The target is an IrrE N-terminal-like domain-containing protein from Microbacterium, possibly a single domain of it. Its binding site spans strands, helices and loops, with aromatic, polar and charged side chains.

Target sequence: MTQADETRARVQARVDRALARAALAPGMTFAEVVRAVEAAVDIRLTVVAESDTATWGTLTGFLAYFPDRREGTIHVRAADAPLYSQFAASHELGHLLDDAHCTGALHERSSVSPHANPALTTPEVEAELVAEHVAHAIAKLMYTSPRVAELSW

Starting design, a 69-residue minibinder: MTIKEKFEEVIEELKEQGASEELLKSVRHILEITMKEVEEYGSDDVIIFLKDPESGYSFIINLNAKVYN

In silico complex, binder last:
Amino acid sequence: MTQADETRARVQARVDRALARAALAPGMTFAEVVRAVEAAVDIRLTVVAESDTATWGTLTGFLAYFPDRREGTIHVRAADAPLYSQFAASHELGHLLDDAHCTGALHERSSVSPHANPALTTPEVEAELVAEHVAHAIAKLMYTSPRVAELSW
Amino acid sequence: MTIKEKFEEVIEELKEQGASEELLKSVRHILEITMKEVEEYGSDDVIIFLKDPESGYSFIINLNAKVYN
């Protein structure tokens, strides 16, 4: 078994666990997805479309999470098409669903260390892959009607 | 330590690691947005999840400083 095969299996297991935590169903609107994630992680979430994003470079979104308040705000670009901004927000939802410690244990004092070892932190690469796969799964669910999904069994 | 002092610490660490001026500008803007949320939520216990523009991977900026042992 190769190291790449082990990484893929680990990422897939995390994706499966993250998706299983939320009661997601085909045909949900994005608002319904956000509410399902809120219930799954016990966090109040707000999605804010930012208009002043000229300095964001390639940044498409970010999450600010307050563990002691159990509240978070997902910031996306107002100028982006709705499907693109929803995908960006779903990526951040993926991080919340993947983090078993969303309830208040996310404490990393070395949060800027990726730039000292930007490509070398395997846990960060894997977390990004998990969040991206969760976002793709959310998008697929939103564009699959419940009727079509039942017929595809 | 104030949340503003914590933000400047993050900026200095990025500078020491050789972050580009473009990245520093982006991070300052994110921190300014976060500062307003600190006031709105009444808490400086905040974790920021953002995508590194250079690598394309997201990473965590944890601004929560524990003073206890």
């Amino acid at each position: 078994m190769t190291q790449a095969d082990e990484t893929r299996a680990r990422v897939q297991a995390r994706v499966d666990r993250a998706l299983a935590r939320a009661a997601l169903a085909p045909g949900m609107t994005f608002a319904e997805v956000v509410r399902a994630v809120e219930a799954a992680v016990d966090i109040r979430l707000t999605v804010v479309a930012e208009s002043d994003t000229a300095t964001w470079g390639t940044l498409t979104g970010f999450l600010a999470y307050f563990p002691d308040r159990r509240e978070g705000t997902i910031h996306v670009r107002a100028a982006d098409a709705p499907l693109y901004s929803q995908f960006a927000a779903s990526h951040e939802l993926g991080h919340l669903l993947d983090d078993a410690h969303c309830t208040g244990a996310l404490h990393e004092r070395s949060s800027v260390s990726p730039h000292a070892n930007p490509a070398l932190t395997t846990p960060e690469v894997e977390a990004e892959l998990v969040a991206e796969h969760v976002a793709h799964a959310i998008a697929k669910l939103m564009y699959t009607s419940p009727r079509v999904a039942e017929l595809s069994w | 330590m104030t949340i503003k002092e914590k933000f400047e610490e993050v900026i200095e660490e990025l500078k020491e690691q050789g972050a580009s001026e473009e990245l520093l500008k982006s991070v300052r803007h994110i921190l300014e947005i976060t500062m307003k949320e600190v006031e709105e939520y009444g808490s400086d216990d905040v974790i920021i999840f953002l995508k590194d523009p250079e690598s394309g991977y997201s990473f965590i900026i944890n601004l929560n400083a524990k003073v206890y042992n």

All structures and binding effects here are computed and would need testing by experiment. Each variant makes one replacement in the template, meaning the best design so far, and is compared with it.

What follows from I to Y at position 48, in the binder's first strand?

Result: Predicted affinity falls sharply. I48 only grazes target F62 and L63, and the tyrosine variant cannot be placed reliably on the target. The ring may be too bulky here, but no contacts are available to confirm that.

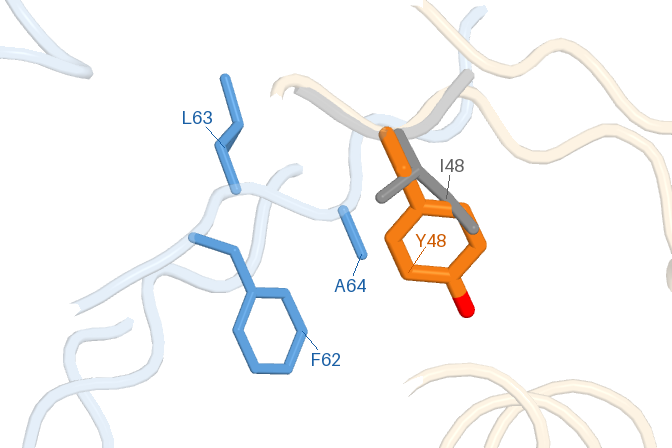
I to Y at position 48, with the old side chain gray, the new one orange and target F62, L63 and A64 blue. These views use one predicted model apiece and draw its polar contacts as dashes; the discussion ignores those that don't recur across predictions.

How does K to R at position 66, in a binder loop, compare?

Result: Predicted affinity holds level. Neither residue makes lasting contact with the target, and the positive charge is preserved. K66 stays.

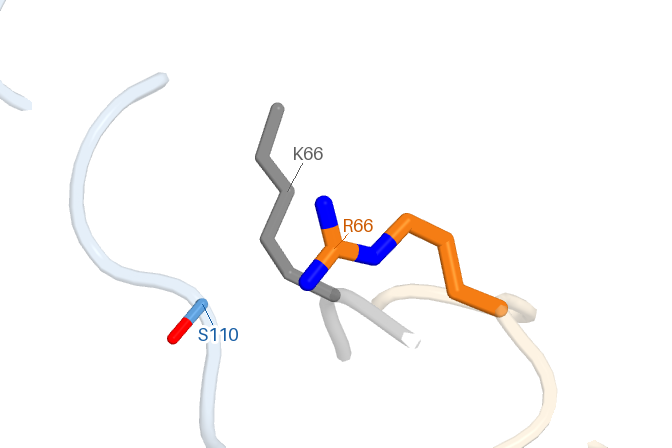
K to R at position 66 near target S110, with the old binder overlaid on the new pose.

What does I to Y at position 30, in the second helix, do?

Result: It brings a steep fall in predicted affinity. I30 rests against target L59 and F62, whereas tyrosine yields no dependable binding pose. This hydrophobic patch may not accommodate its shape.

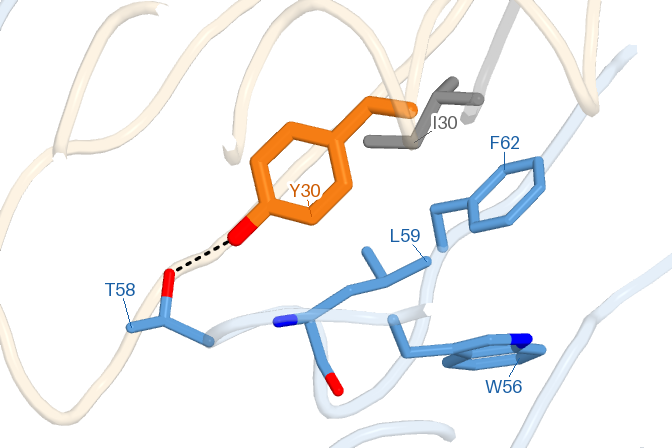
I to Y at position 30, with target W56, L59 and F62.

How does K to H at position 51, in the first strand, fare?

Result: Predicted affinity rises. The lysine merely brushes target L59 and G61, while histidine settles against target H91. A compact ring plausibly fits there better than a flexible, charged chain. H51 joins the template.

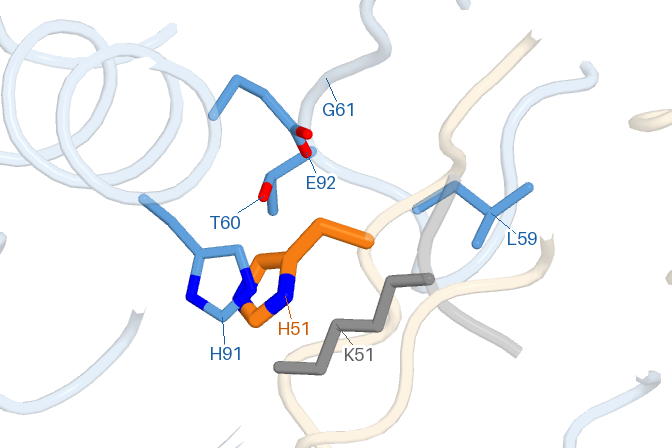
K to H at position 51, with target L59, G61 and H91.

What happens with S to A at position 43, in a loop?

Result: There is no real change in predicted affinity. Serine hydrogen-bonds to target D68 and touches R69; alanine contacts target F66 instead. The hydrogen bond seems dispensable, or is offset by the new packing. S43 stays.

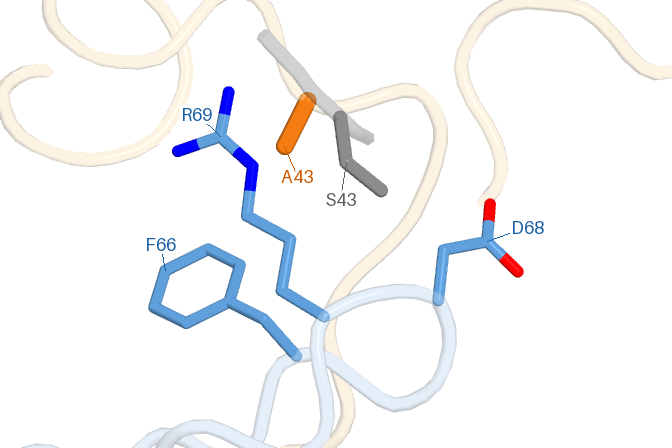
S to A at position 43, with target F66, D68 and R69.

What comes of E to D at position 13, in the first helix?

Result: Predicted affinity is about the same. Neither acid engages the target steadily in this pose, so shortening the side chain apparently costs little. E13 remains.

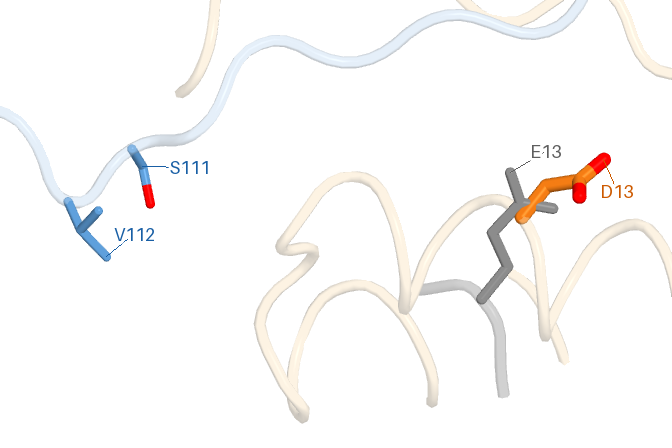
E to D at position 13, with target S111 and V112.

How does Y to L at position 41, in the second helix, perform?

Result: Predicted affinity rises, and L41 is carried forward. Leucine keeps the contact with target F66 and the backbone hydrogen bond to R69, but gives up tyrosine's contact with E71 and hydrogen bond to T73. The pose also shifts, so the smaller side chain may let the binder seat better overall.

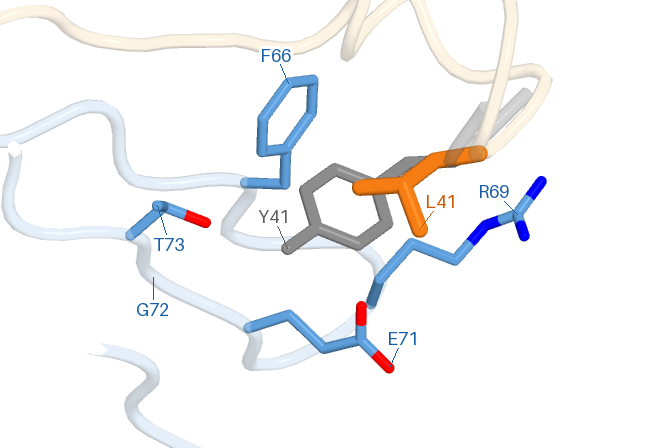
Y to L at position 41, with target F66, R69, E71 and T73.

What about I to L at position 30?

Result: Predicted affinity falls a long way. Leucine retains isoleucine's contact with target F62 and adds L59, but the pose moves and binder H29 loses its hydrogen bond to target W56. The two residues are isomers, which suggests that branching matters here as well as hydrophobicity.

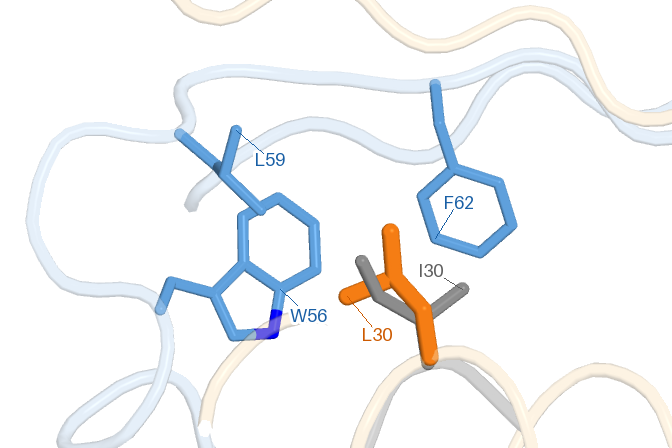
I to L at position 30, with target W56, L59 and F62.

What is the effect of F to V at position 59, in the second strand?

Result: A rise in predicted affinity puts V59 in the template. Phenylalanine has no steady target contact, and valine only skims target S111 and V112. However, binder Q17 now meets S111 and hydrogen-bonds to the backbone of target S110 and V112. Removing the ring may let the first helix approach this strand.

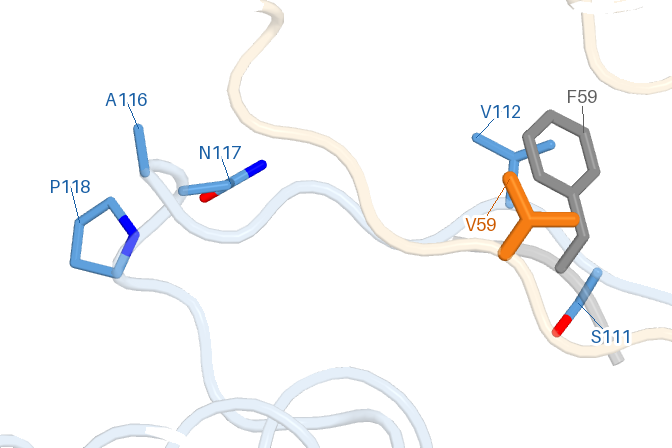
F to V at position 59, with target S111 and V112.

How does S to Q at position 58, also in the second strand, turn out?

Result: Predicted affinity is essentially unchanged. Both residues pair with the backbone of target S113 and touch E128. Glutamine trades serine's hydrogen bond to E128 for bonds to S113 and the backbone of target E124, apparently an even exchange. S58 stays.

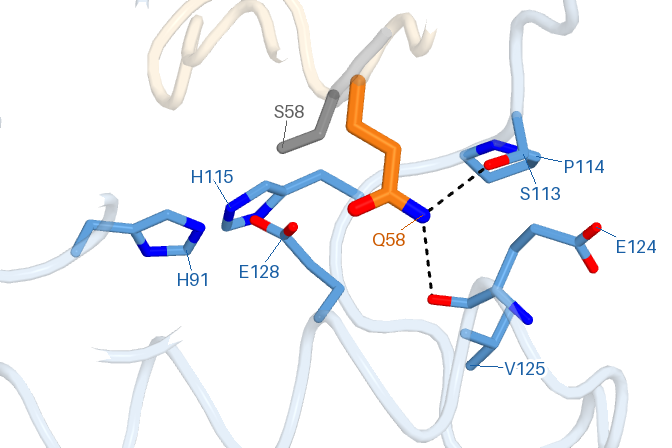
S to Q at position 58, with target S113, E124 and E128.

And S to F at position 58?

Result: Predicted affinity rises. The hydrogen bond to target E128 goes, but the backbone pairing survives, and the ring lies against target S113, P114, H115, E124, V125 and E128. Covering this broad surface probably offers more than the polar bonds of serine or glutamine. The template takes F58.

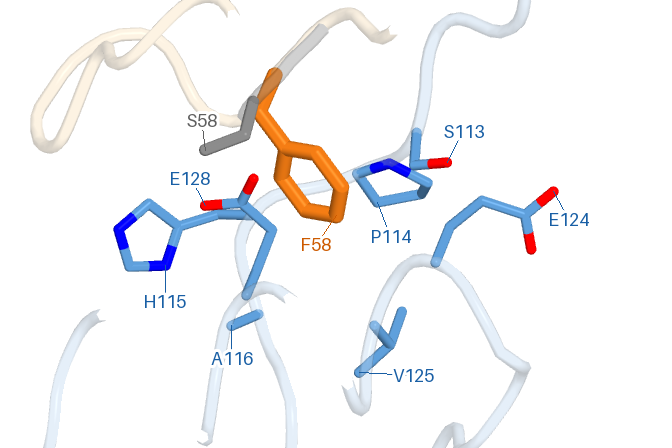
S to F at position 58, with target S113, P114, H115, E124, V125 and E128.

What does E to D at position 13 do in the present template?

Result: Predicted affinity falls. E13 now forms a salt bridge with target R109 and a hydrogen bond to S110, while aspartate only grazes S110, presumably for lack of reach. A replacement that is neutral in one template can matter once that residue engages the target.

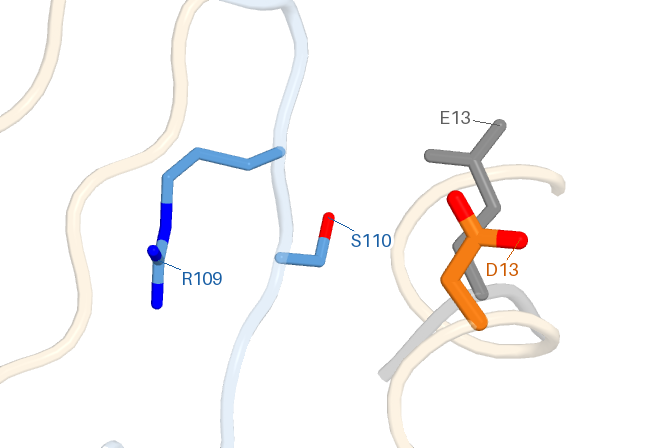
E to D at position 13, with target R109 and S110.

What follows from S to D at position 43?

Result: The fall in predicted affinity is large. Aspartate touches target F66 and R69, but serine's hydrogen bond to target D68 gives way to neighboring negative charges. Since alanine drops that bond without penalty in an earlier template, repulsion is the likelier cause.

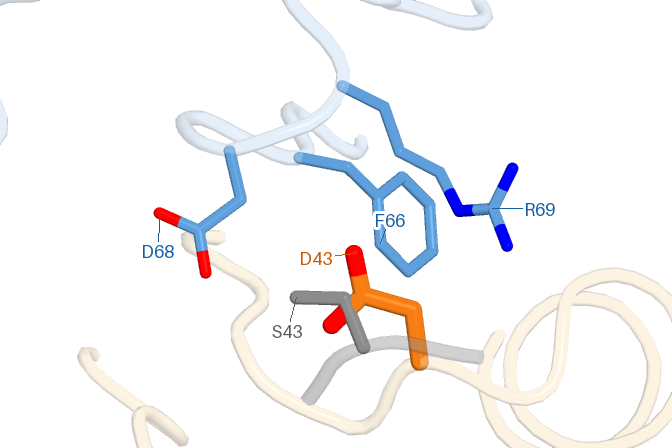
S to D at position 43, with target F66, D68 and R69.

How does I to V at position 30 fare?

Result: Predicted affinity falls. Valine still meets target F62, but binder I47 loses target P67 and L106, and binder H51 loses its hydrogen bond to target H91. Valine branches like isoleucine but is shorter. Taken with tyrosine and leucine, this suggests that both size and shape count.

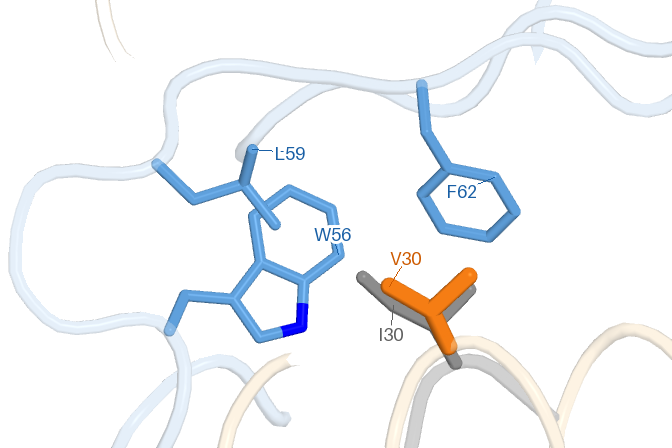
I to V at position 30, with target W56, L59 and F62.

What happens with D to F at position 52, in the loop after the first strand?

Result: Predicted affinity falls steeply. Aspartate hydrogen-bonds to target T58 and lies against T58 and L59; phenylalanine keeps only L59. Binder L14 and Q17 also lose target S111. The polar bond may help anchor this loop, and a bulky ring cannot supply it.

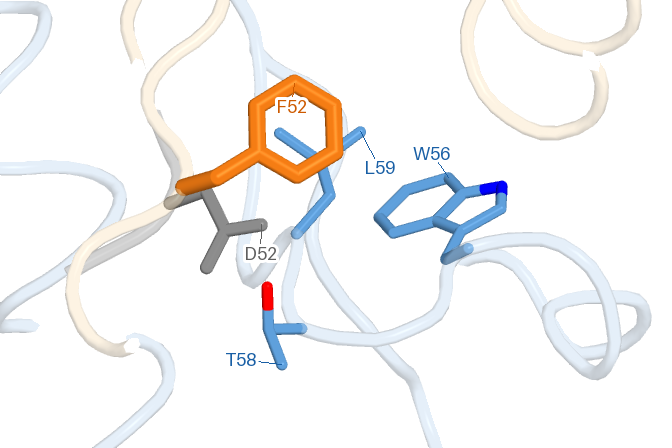
D to F at position 52, with target T58 and L59.

What about H to A at position 29, in the second helix?

Result: Predicted affinity stays much the same. Histidine touches target D52 and hydrogen-bonds to T55, whereas alanine simply rests against T55. Binder I30 and I33 gain contact with target W56, which may compensate. H29 is retained.

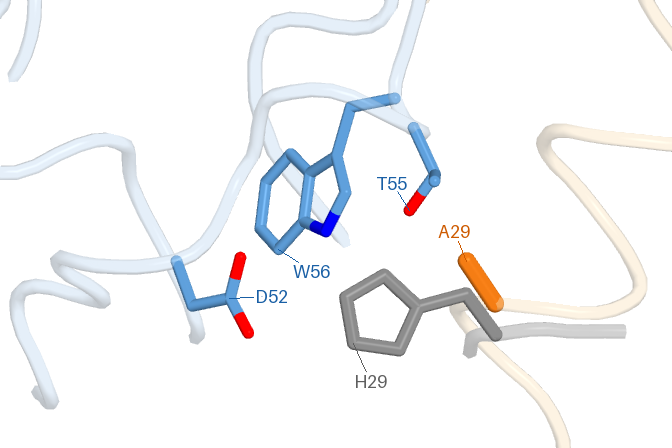
H to A at position 29, with target D52, T55 and W56.

How does E to D at position 37, in the second helix, compare?

Result: Predicted affinity falls markedly. Both acids contact target F66 and T73 and hydrogen-bond to H75, so the local contacts do not explain it. Elsewhere, binder E13 loses its salt bridge to target R109, and binder L14 loses target S111. The shorter acid may pull the binder out of position.

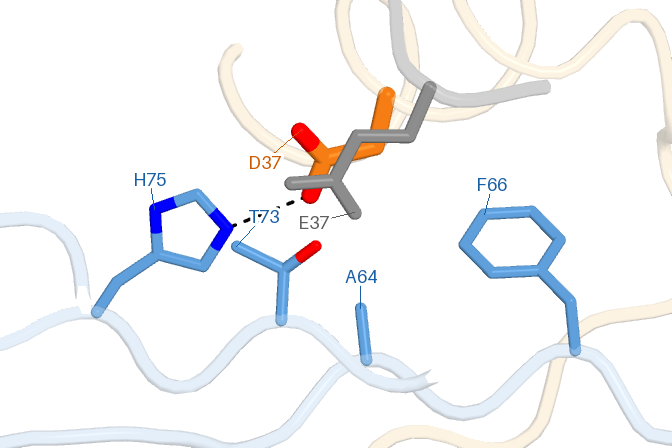
E to D at position 37, with target F66, T73 and H75.

The best design carries H51, L41, V59 and F58. Its predicted affinity is far above that of the start, and its interface is modelled with confidence.

Final sequence: MTIKEKFEEVIEELKEQGASEELLKSVRHILEITMKEVEELGSDDVIIFLHDPESGYFVIINLNAKVYN

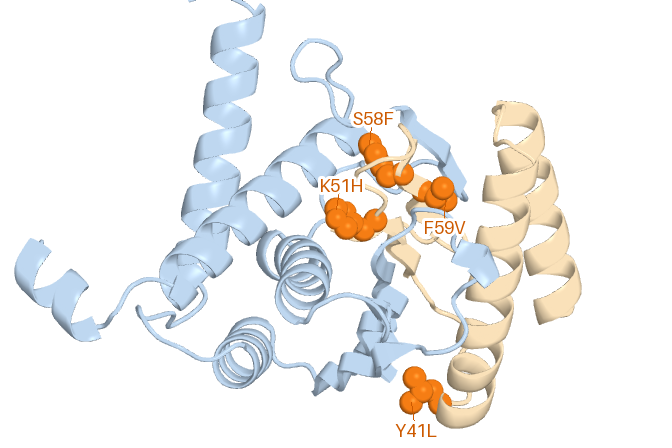
The final complex, with the target pale blue, the binder pale orange and side chains that differ from the start as orange spheres.

The predictions favor a binder that pairs backbones with two target segments: binder I47, F49 and H51 with the stretch from T60 to Y65, and binder F58 and I60 with S113 and S111. Along these strands, they favor histidine at position 51 against target H91, a broad aromatic ring at 58 and a compact valine at 59.

In the binder's helices, the preferred side chains are isoleucine at 30 against target F62, leucine at 41 against F66, and glutamates at 13 and 37 reaching R109 and H75. In the loop, aspartate at 52 suits target T58. Positions 29 and 43 tolerate alanine, and 66 tolerates arginine.

The predictions argue against tyrosine at binder position 48, tyrosine, leucine or valine at 30, phenylalanine at 52, shortening either glutamate once it engages the target, and a negative charge at 43 beside target D68.